# Side-chain swaps in a minibinder for a Streptomyces regulator

The binder covers an extended stretch of strand near the C-terminus of its target, a Streptomyces helix-turn-helix transcriptional regulator, along with the helix faces beside it. All complexes here are computer models, and all binding outcomes are predictions drawn from them, not measurements.

Target sequence: MTDDLQAALRLEVRACLKVAGLSQAEAAQTLGISTKHMSQMLTGRAPMSIAWADRITRLTGRELLIASRFGPEAPA

Starting binder, 77 residues: DREFARTLEVDGNVELVGAYPSPDELREFVDQFRPVADDGPYPYSIFHGGRLRRFSTARAALRALEELVRRAERRAA

Predicted complex (target, then binder):
């Protein structure tokens, strides 16, 4: 996953939490992770996987949608 | 009232990201995707509903997105 996708996921997730009025601590507690880990994902200090972004956005009653192109690059 | 859709171009990989609550927002999101879908033959991936799906063309991905919109509109009806 690219840095730009992670940045986009962080922005969307933070917006969802803000609109829903759900704190980082509440989201972390519900998902069974530390508030530190949640904060690190939201600030970019830890990676935000698509799976984590999906779980967080679902807490706010929304459905995550990502549409992306794959370039010709191989994993390395 | 926040911006619904984001378009990112990083090494040709990311076109659209959004979290939608309504059919109108989803349709606007898909409409922003449509011009990009006409540009090329690159494979696309769509993540939605906890599933990742891959398509061999942008047009196939666009059709899948339009189906998601139709389903959301029916749920809201």
């Amino acid at each position: 996953m690219t840095d730009d996708l992670q940045a986009a996921l962080r922005l969307e997730v933070r917006a969802c939490l803000k609109v829903a009025g759900l704190s980082q601590a509440e989201a972390a507690q519900t998902l069974g992770i530390s508030t530190k880990h949640m904060s690190q994902m939201l600030t970019g200090r830890a990676p935000m996987s698509i799976a984590w972004a999906d779980r967080i956005t679902r807490l706010t009653g929304r459905e995550l949608l990502i549409a992306s192109r794959f370039g010709p690059e191989a994993p390395a | 009232d926040r911006e619904f859709a984001r378009t990112l171009e990083v090494d040709g990989n990311v076109e659209l990201v959004g979290a939608y609550p309504s059919p109108d927002e989803l349709r606007e999101f898909v409409d922003q995707f449509r011009p990009v879908a006409d540009d090329g033959p690159y494979p696309y991936s769509i993540f939605h509903g906890g599933r990742l799906r891959r398509f061999s063309t942008a047009r196939a991905a666009l059709r899948a997105l339009e189906e998601l919109v139709r389903r959301a509109e029916r749920r809201a009806a």

The binder's second and third strands run along either side of the target's strand, Glu63 to Phe70. Each candidate makes one swap in the best design so far and is compared with that design.

## Gly50Tyr

Binder Gly50, in a loop, grazes target Asp54 and Arg58. Tyrosine brings a large predicted regression from the starting design. No reliable complex emerges; the loop may need glycine's flexibility or lack room for a ring.

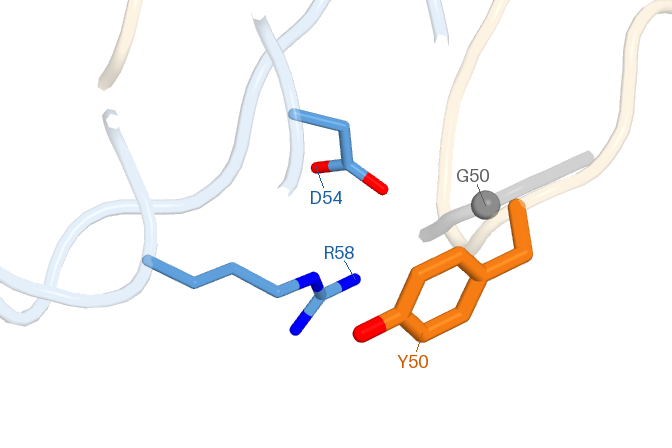
Gly50Tyr near target Asp54 and Arg58, with the old side chain gray, the new one orange and target residues blue. These views use one predicted model apiece and draw its polar contacts as dashes; only those that persist from model to model count as bonds in the text.

## Leu65Val

Binder Leu65, on the second helix, rests against the target's own Leu65. Valine appears in the model to impair binding severely. The pose becomes uncertain, perhaps because valine reaches less far and suits helices less well.

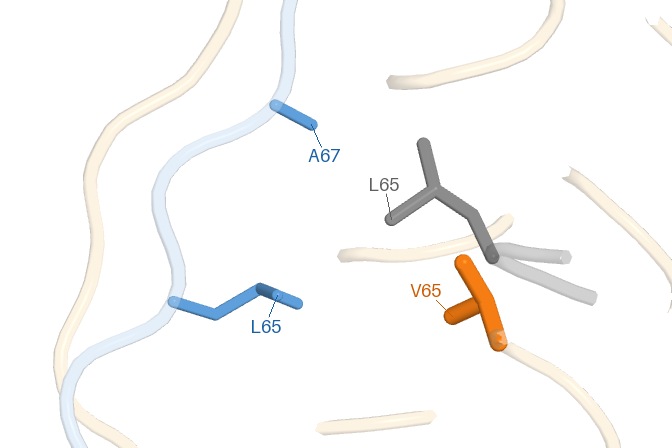
Binder Leu65Val beside target Leu65 and Ala67.

## Ala19Tyr

On the second strand, binder Ala19 nestles against target Thr57 and Arg62, its backbone hydrogen-bonding to the latter. The tyrosine variant is predicted to be strongly affinity-lowering. It finds no convincing placement, suggesting a space too tight for the ring.

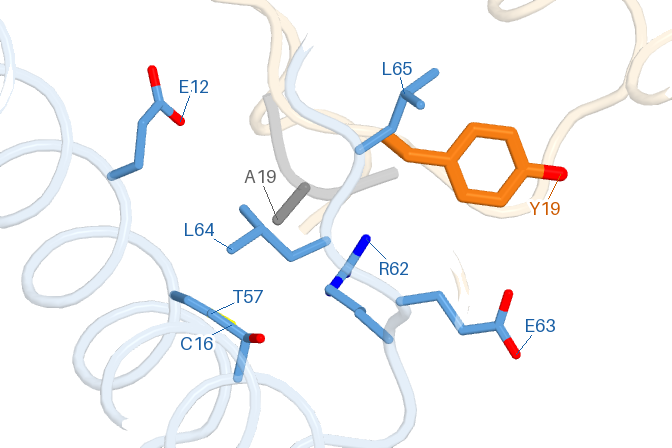
Ala19Tyr among target Thr57, Arg62 and their neighbors.

## Tyr20Arg

Binder Tyr20, next along, contacts target Glu63 and Leu65 and hydrogen-bonds to Glu63 through both backbone and side chain. With arginine, the binder falls far behind in predicted binding. No dependable pose results: a possible salt bridge seems a poor substitute for the ring's packing.

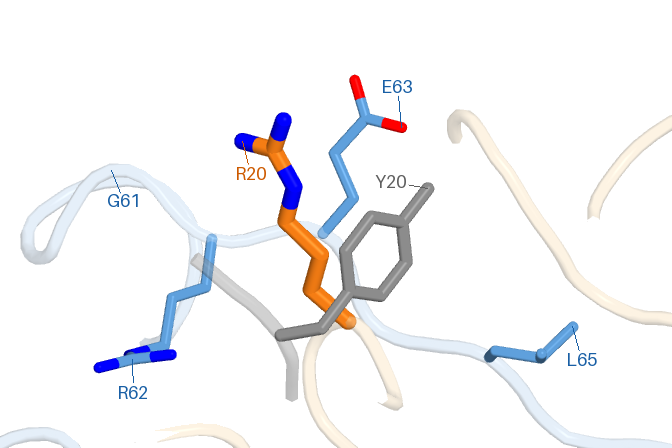
Tyr20Arg beside target Glu63 and Leu65.

## Gly18Val

Binder Gly18 pairs its backbone with target Leu65. Valine is a predicted step backward. The docking is uncertain, and a branched side chain may crowd the paired strands.

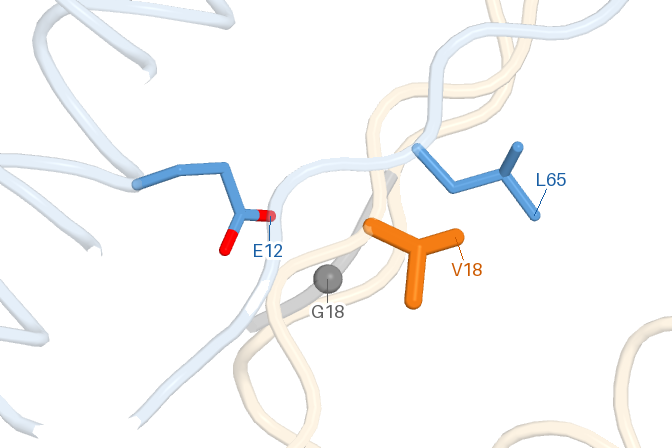
Gly18Val near target Glu12 and Leu65.

## Ile46Trp

Binder Ile46, on the third strand, only brushes target Leu65, Ile66 and Ala67. Modeling tryptophan here appears to impair binding. The complex is poorly defined, so light contact need not mean spare room.

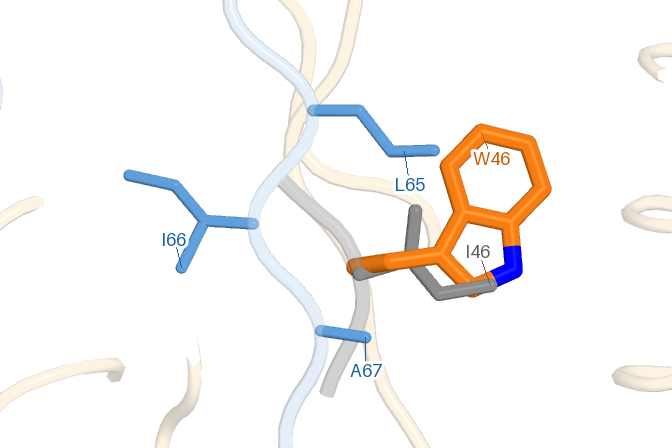
Ile46Trp beside target Leu65, Ile66 and Ala67.

## Pro43Ser

Binder Pro43, early in the third strand, shares a backbone hydrogen bond with target Phe70. The serine variant is predicted to be strongly affinity-enhancing and becomes the best design so far.

That bond persists. Elsewhere, binder Glu15 gains a hydrogen bond to target Ser68, binder Val36 a backbone bond to Arg69, and binder Pro41 a contact with Pro72. Proline restricts the backbone and lacks an amide hydrogen, so removing it plausibly lets this region settle against the target.

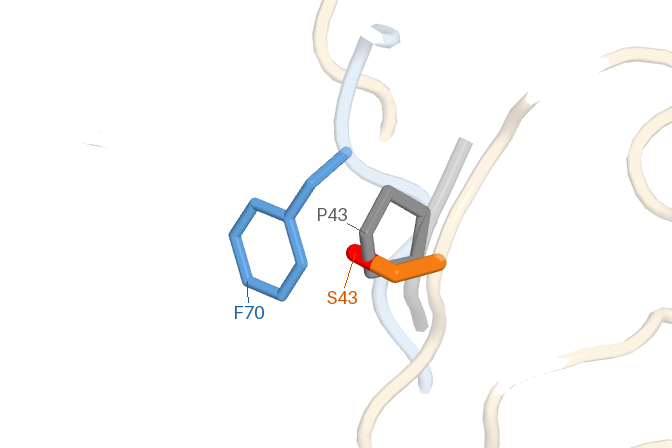
Pro43Ser beside target Phe70.

## Tyr44Asn

Binder Tyr44, on the third strand, lies against target Arg69. With asparagine, the binder greatly underperforms the best design so far in predicted binding. Asn44 merely skims Ser68 and Arg69. Binder Val17 and Tyr20 gain contacts, but binder Arg6 loses its salt bridge to target Glu12 and Val10 leaves Asp4. The ring probably gives the arginine a broad surface to rest on.

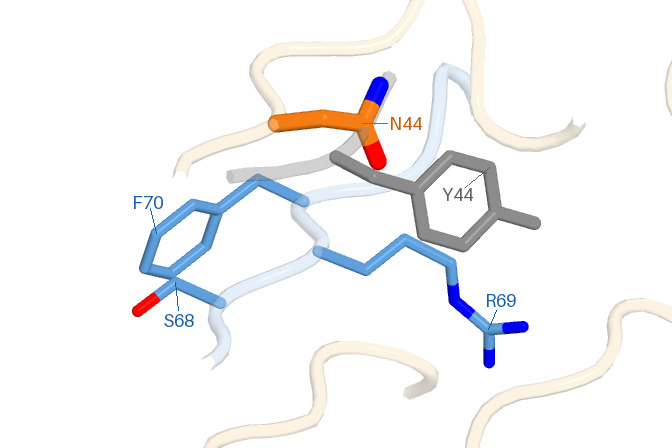
Tyr44Asn beside target Ser68, Arg69 and Phe70.

## Val17Asn

Binder Val17, on the second strand, touches target Ile66. Asparagine gives a large predicted regression. No trustworthy pose is found, plausibly because a polar amide replaces a strand-favoring hydrophobic group.

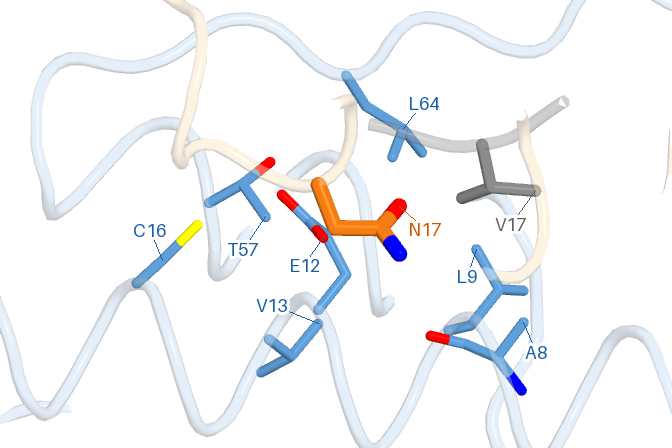
Val17Asn, laid onto the earlier design's pose, near target Ala8, Glu12 and Leu64.

## Asn13Ser

Binder Asn13, opening the second strand, contacts target Phe70 and hydrogen-bonds to the backbone of Gly71. Serine appears to leave modeled binding about the same and is not kept. Both interactions survive, and binder Gly12 adds a backbone bond to Arg69. Either small polar residue seems adequate.

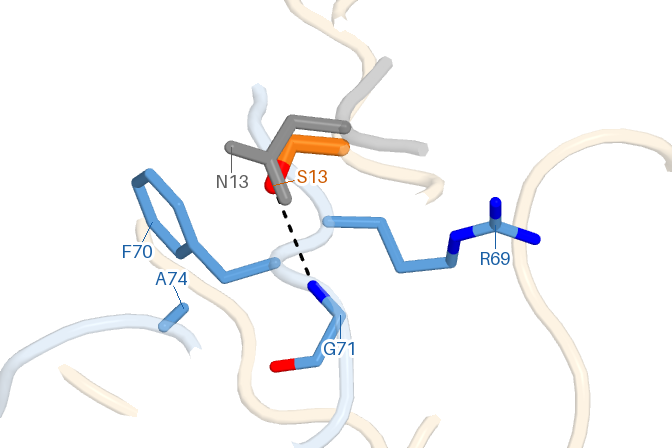
Asn13Ser beside target Phe70 and Gly71.

## Tyr20Glu

Binder Tyr20 now touches target Leu65 while pairing with the backbone of Glu63. The glutamate variant is predicted to be sharply affinity-lowering. Its placement is unresolved. Repulsion from Glu63 may contribute, but arginine also fares badly, making the lost ring the likelier common cause.

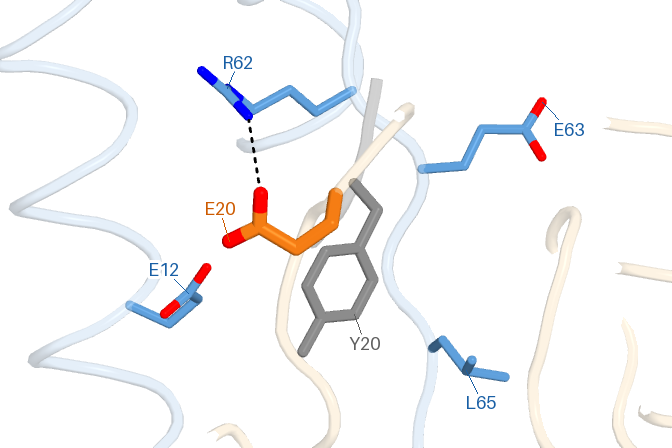
Tyr20Glu near target Arg62, Glu63 and Leu65.

## Phe33Val

From the first helix, binder Phe33 reaches target Ala67 and Ser68. The binder carrying valine trails in predicted binding. Val33 scarcely meets Ala67, and binder Val36 loses its packing against Arg69. Valine seems too short to span the gap.

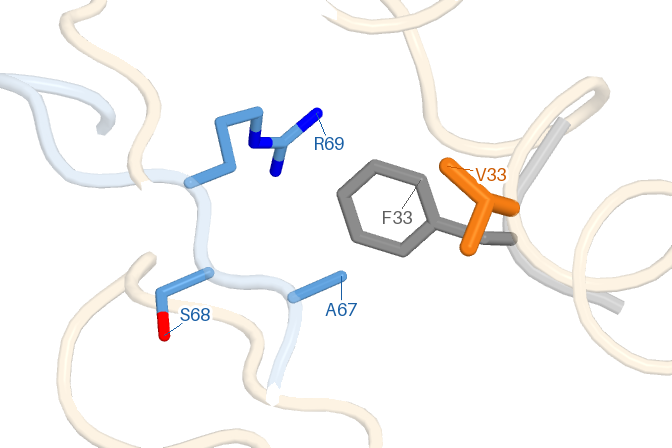
Phe33Val near target Ala67, Ser68 and Arg69.

## Ser43Thr

Binder Ser43 holds the backbone bond to target Phe70. Threonine brings essentially no predicted change, so serine stays. The bond remains, consistent with the earlier gain coming from proline's removal, although a role for the hydroxyl is untested.

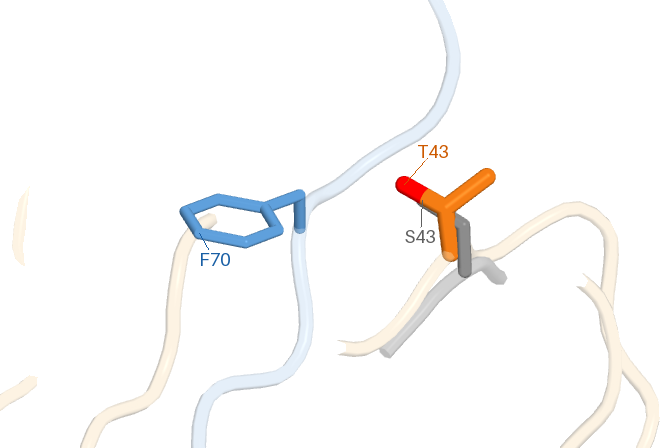
Ser43Thr beside target Phe70.

## Phe47Glu

Binder Phe47, on the third strand, covers target Ile50, Asp54, Leu64 and Ile66 and pairs with the backbone of Ile66. Glutamate appears to weaken modeled binding. Glu47 keeps the pairing and both isoleucines but loses Asp54 and Leu64, while binder Tyr20 gains contact with Glu63. A carboxylate probably suits neither this greasy patch nor the nearby aspartate.

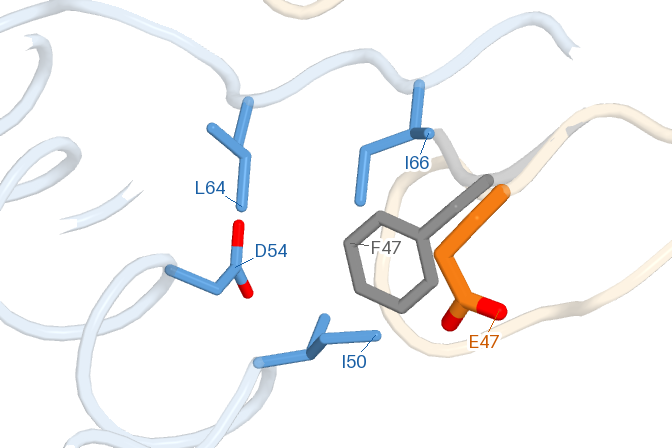
Phe47Glu among target Ile50, Asp54, Leu64 and Ile66.

## Phe33Tyr

Binder Phe33 sits against target Ala67 and Ser68. The tyrosine variant is predicted to be affinity-preserving and is not adopted. Tyr33 still meets Ala67 and hydrogen-bonds to the backbone of Ser68. The ring's reach seems to matter more than the added bond.

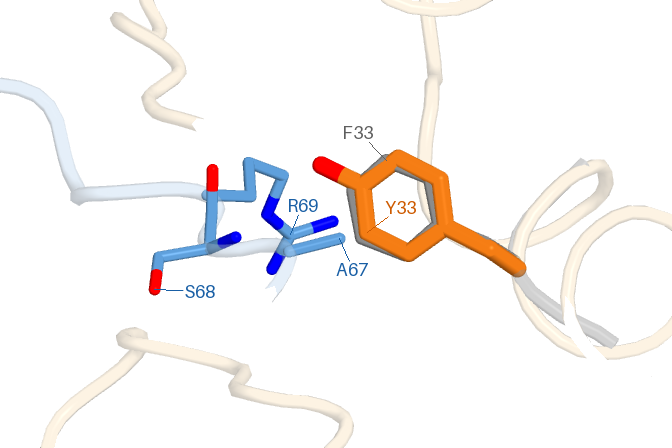
Phe33Tyr near target Ala67 and Ser68.

## Glu15Phe

Binder Glu15, on the second strand, touches and hydrogen-bonds to target Ser68. With phenylalanine, the binder outperforms the best design so far in predicted binding and replaces it.

Phe15 contacts target Leu5, Ser68 and Phe70, and binder Val14 now touches Arg69. Covering that hydrophobic surface likely outweighs the lost hydrogen bond.

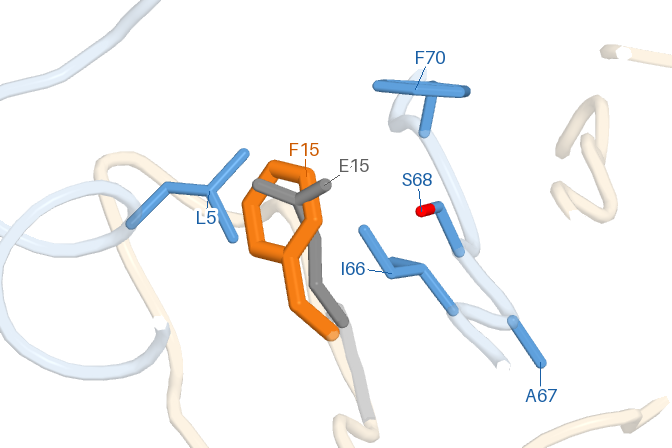
Glu15Phe among target Leu5, Ser68 and Phe70.

## Val36Glu

Binder Val36, on the first helix, leans on target Arg69 and bonds to it through the backbone. Glutamate is a predicted regression. Glu36 makes no lasting target contact, although binder Phe33 now reaches Arg69. No salt bridge forms, so valine's snug fit is apparently lost with little in return.

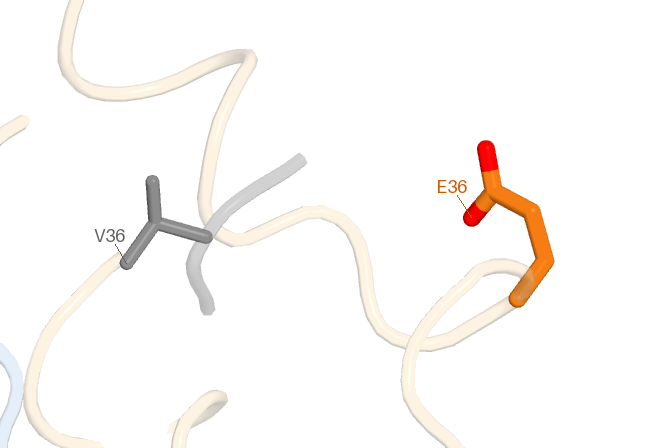
Val36Glu, with the old binder laid onto the new pose and no target residue close enough to draw.

## Pro21Ala

Binder Pro21, in the loop after the second strand, touches target Arg62. Alanine appears to enhance modeled binding and is carried forward.

Ala21 keeps that contact. Target Glu63 gains packing from binder Tyr20 and a backbone bond from Gly49 but loses its bond to binder His48, while binder Ala19 leaves Thr57. A freer loop may allow better seating, though these mixed changes do not settle the cause.

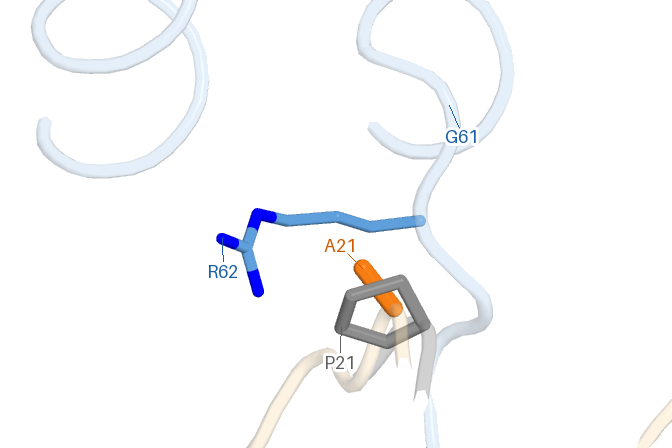
Pro21Ala beside target Gly61 and Arg62.

## Phe33Val

With Phe15 and Ala21 in place, binder Phe33 contacts target Ala67. The valine variant is predicted to be affinity-lowering here too. Val33 hardly reaches Ala67, and binder Arg6 loses a hydrogen bond to the backbone of target Leu11. Short reach is again the likely problem.

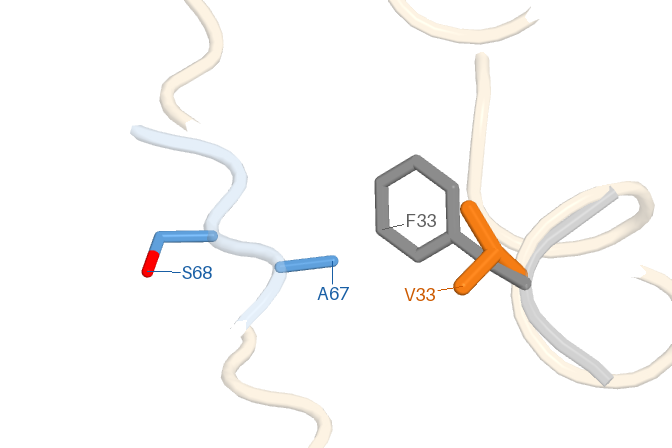
Phe33Val near target Ala67 and Ser68.

## The final design: Glu15Phe/Pro21Ala/Pro43Ser

The best design overall has a confidently modeled interface and is predicted to bind far better than the start.

Final sequence: DREFARTLEVDGNVFLVGAYASPDELREFVDQFRPVADDGPYSYSIFHGGRLRRFSTARAALRALEELVRRAERRAA

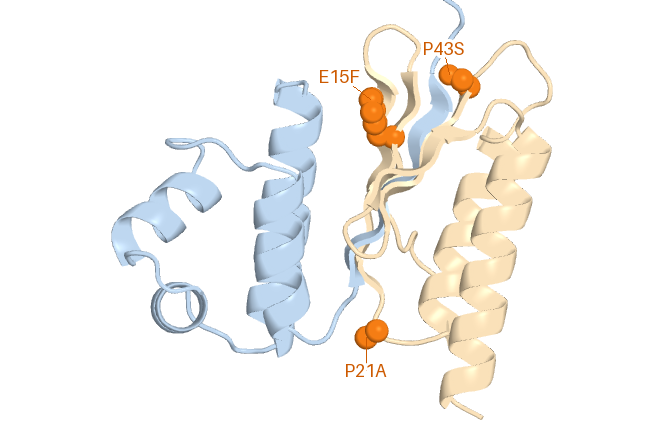
The final complex, with the target pale blue, the binder pale orange and side chains that differ from the start as orange spheres.

## What this target wants

The predictions favor backbone pairing along both edges of the target's Glu63 to Phe70 strand, supported by hydrophobic side chains. On the binder, they favor aromatic rings at 15 for target Leu5 and Phe70, at 20 for Leu65, at 33 for Ala67, at 44 for Arg69, and at 47 for the patch around Ile50 and Ile66. Binder Val17, Val36 and Leu65 are best retained.

Small residues suit binder positions 18, 19 and 50, and alanine suits 21. Position 13 accepts asparagine or serine, and 43 serine or threonine. The models argue against proline at 21 or 43, added bulk at 18, 19, 46 or 50, and shorter side chains at 33 or 65. They also disfavor trading hydrophobic contacts for polar or charged groups, even when an opposite charge lies nearby.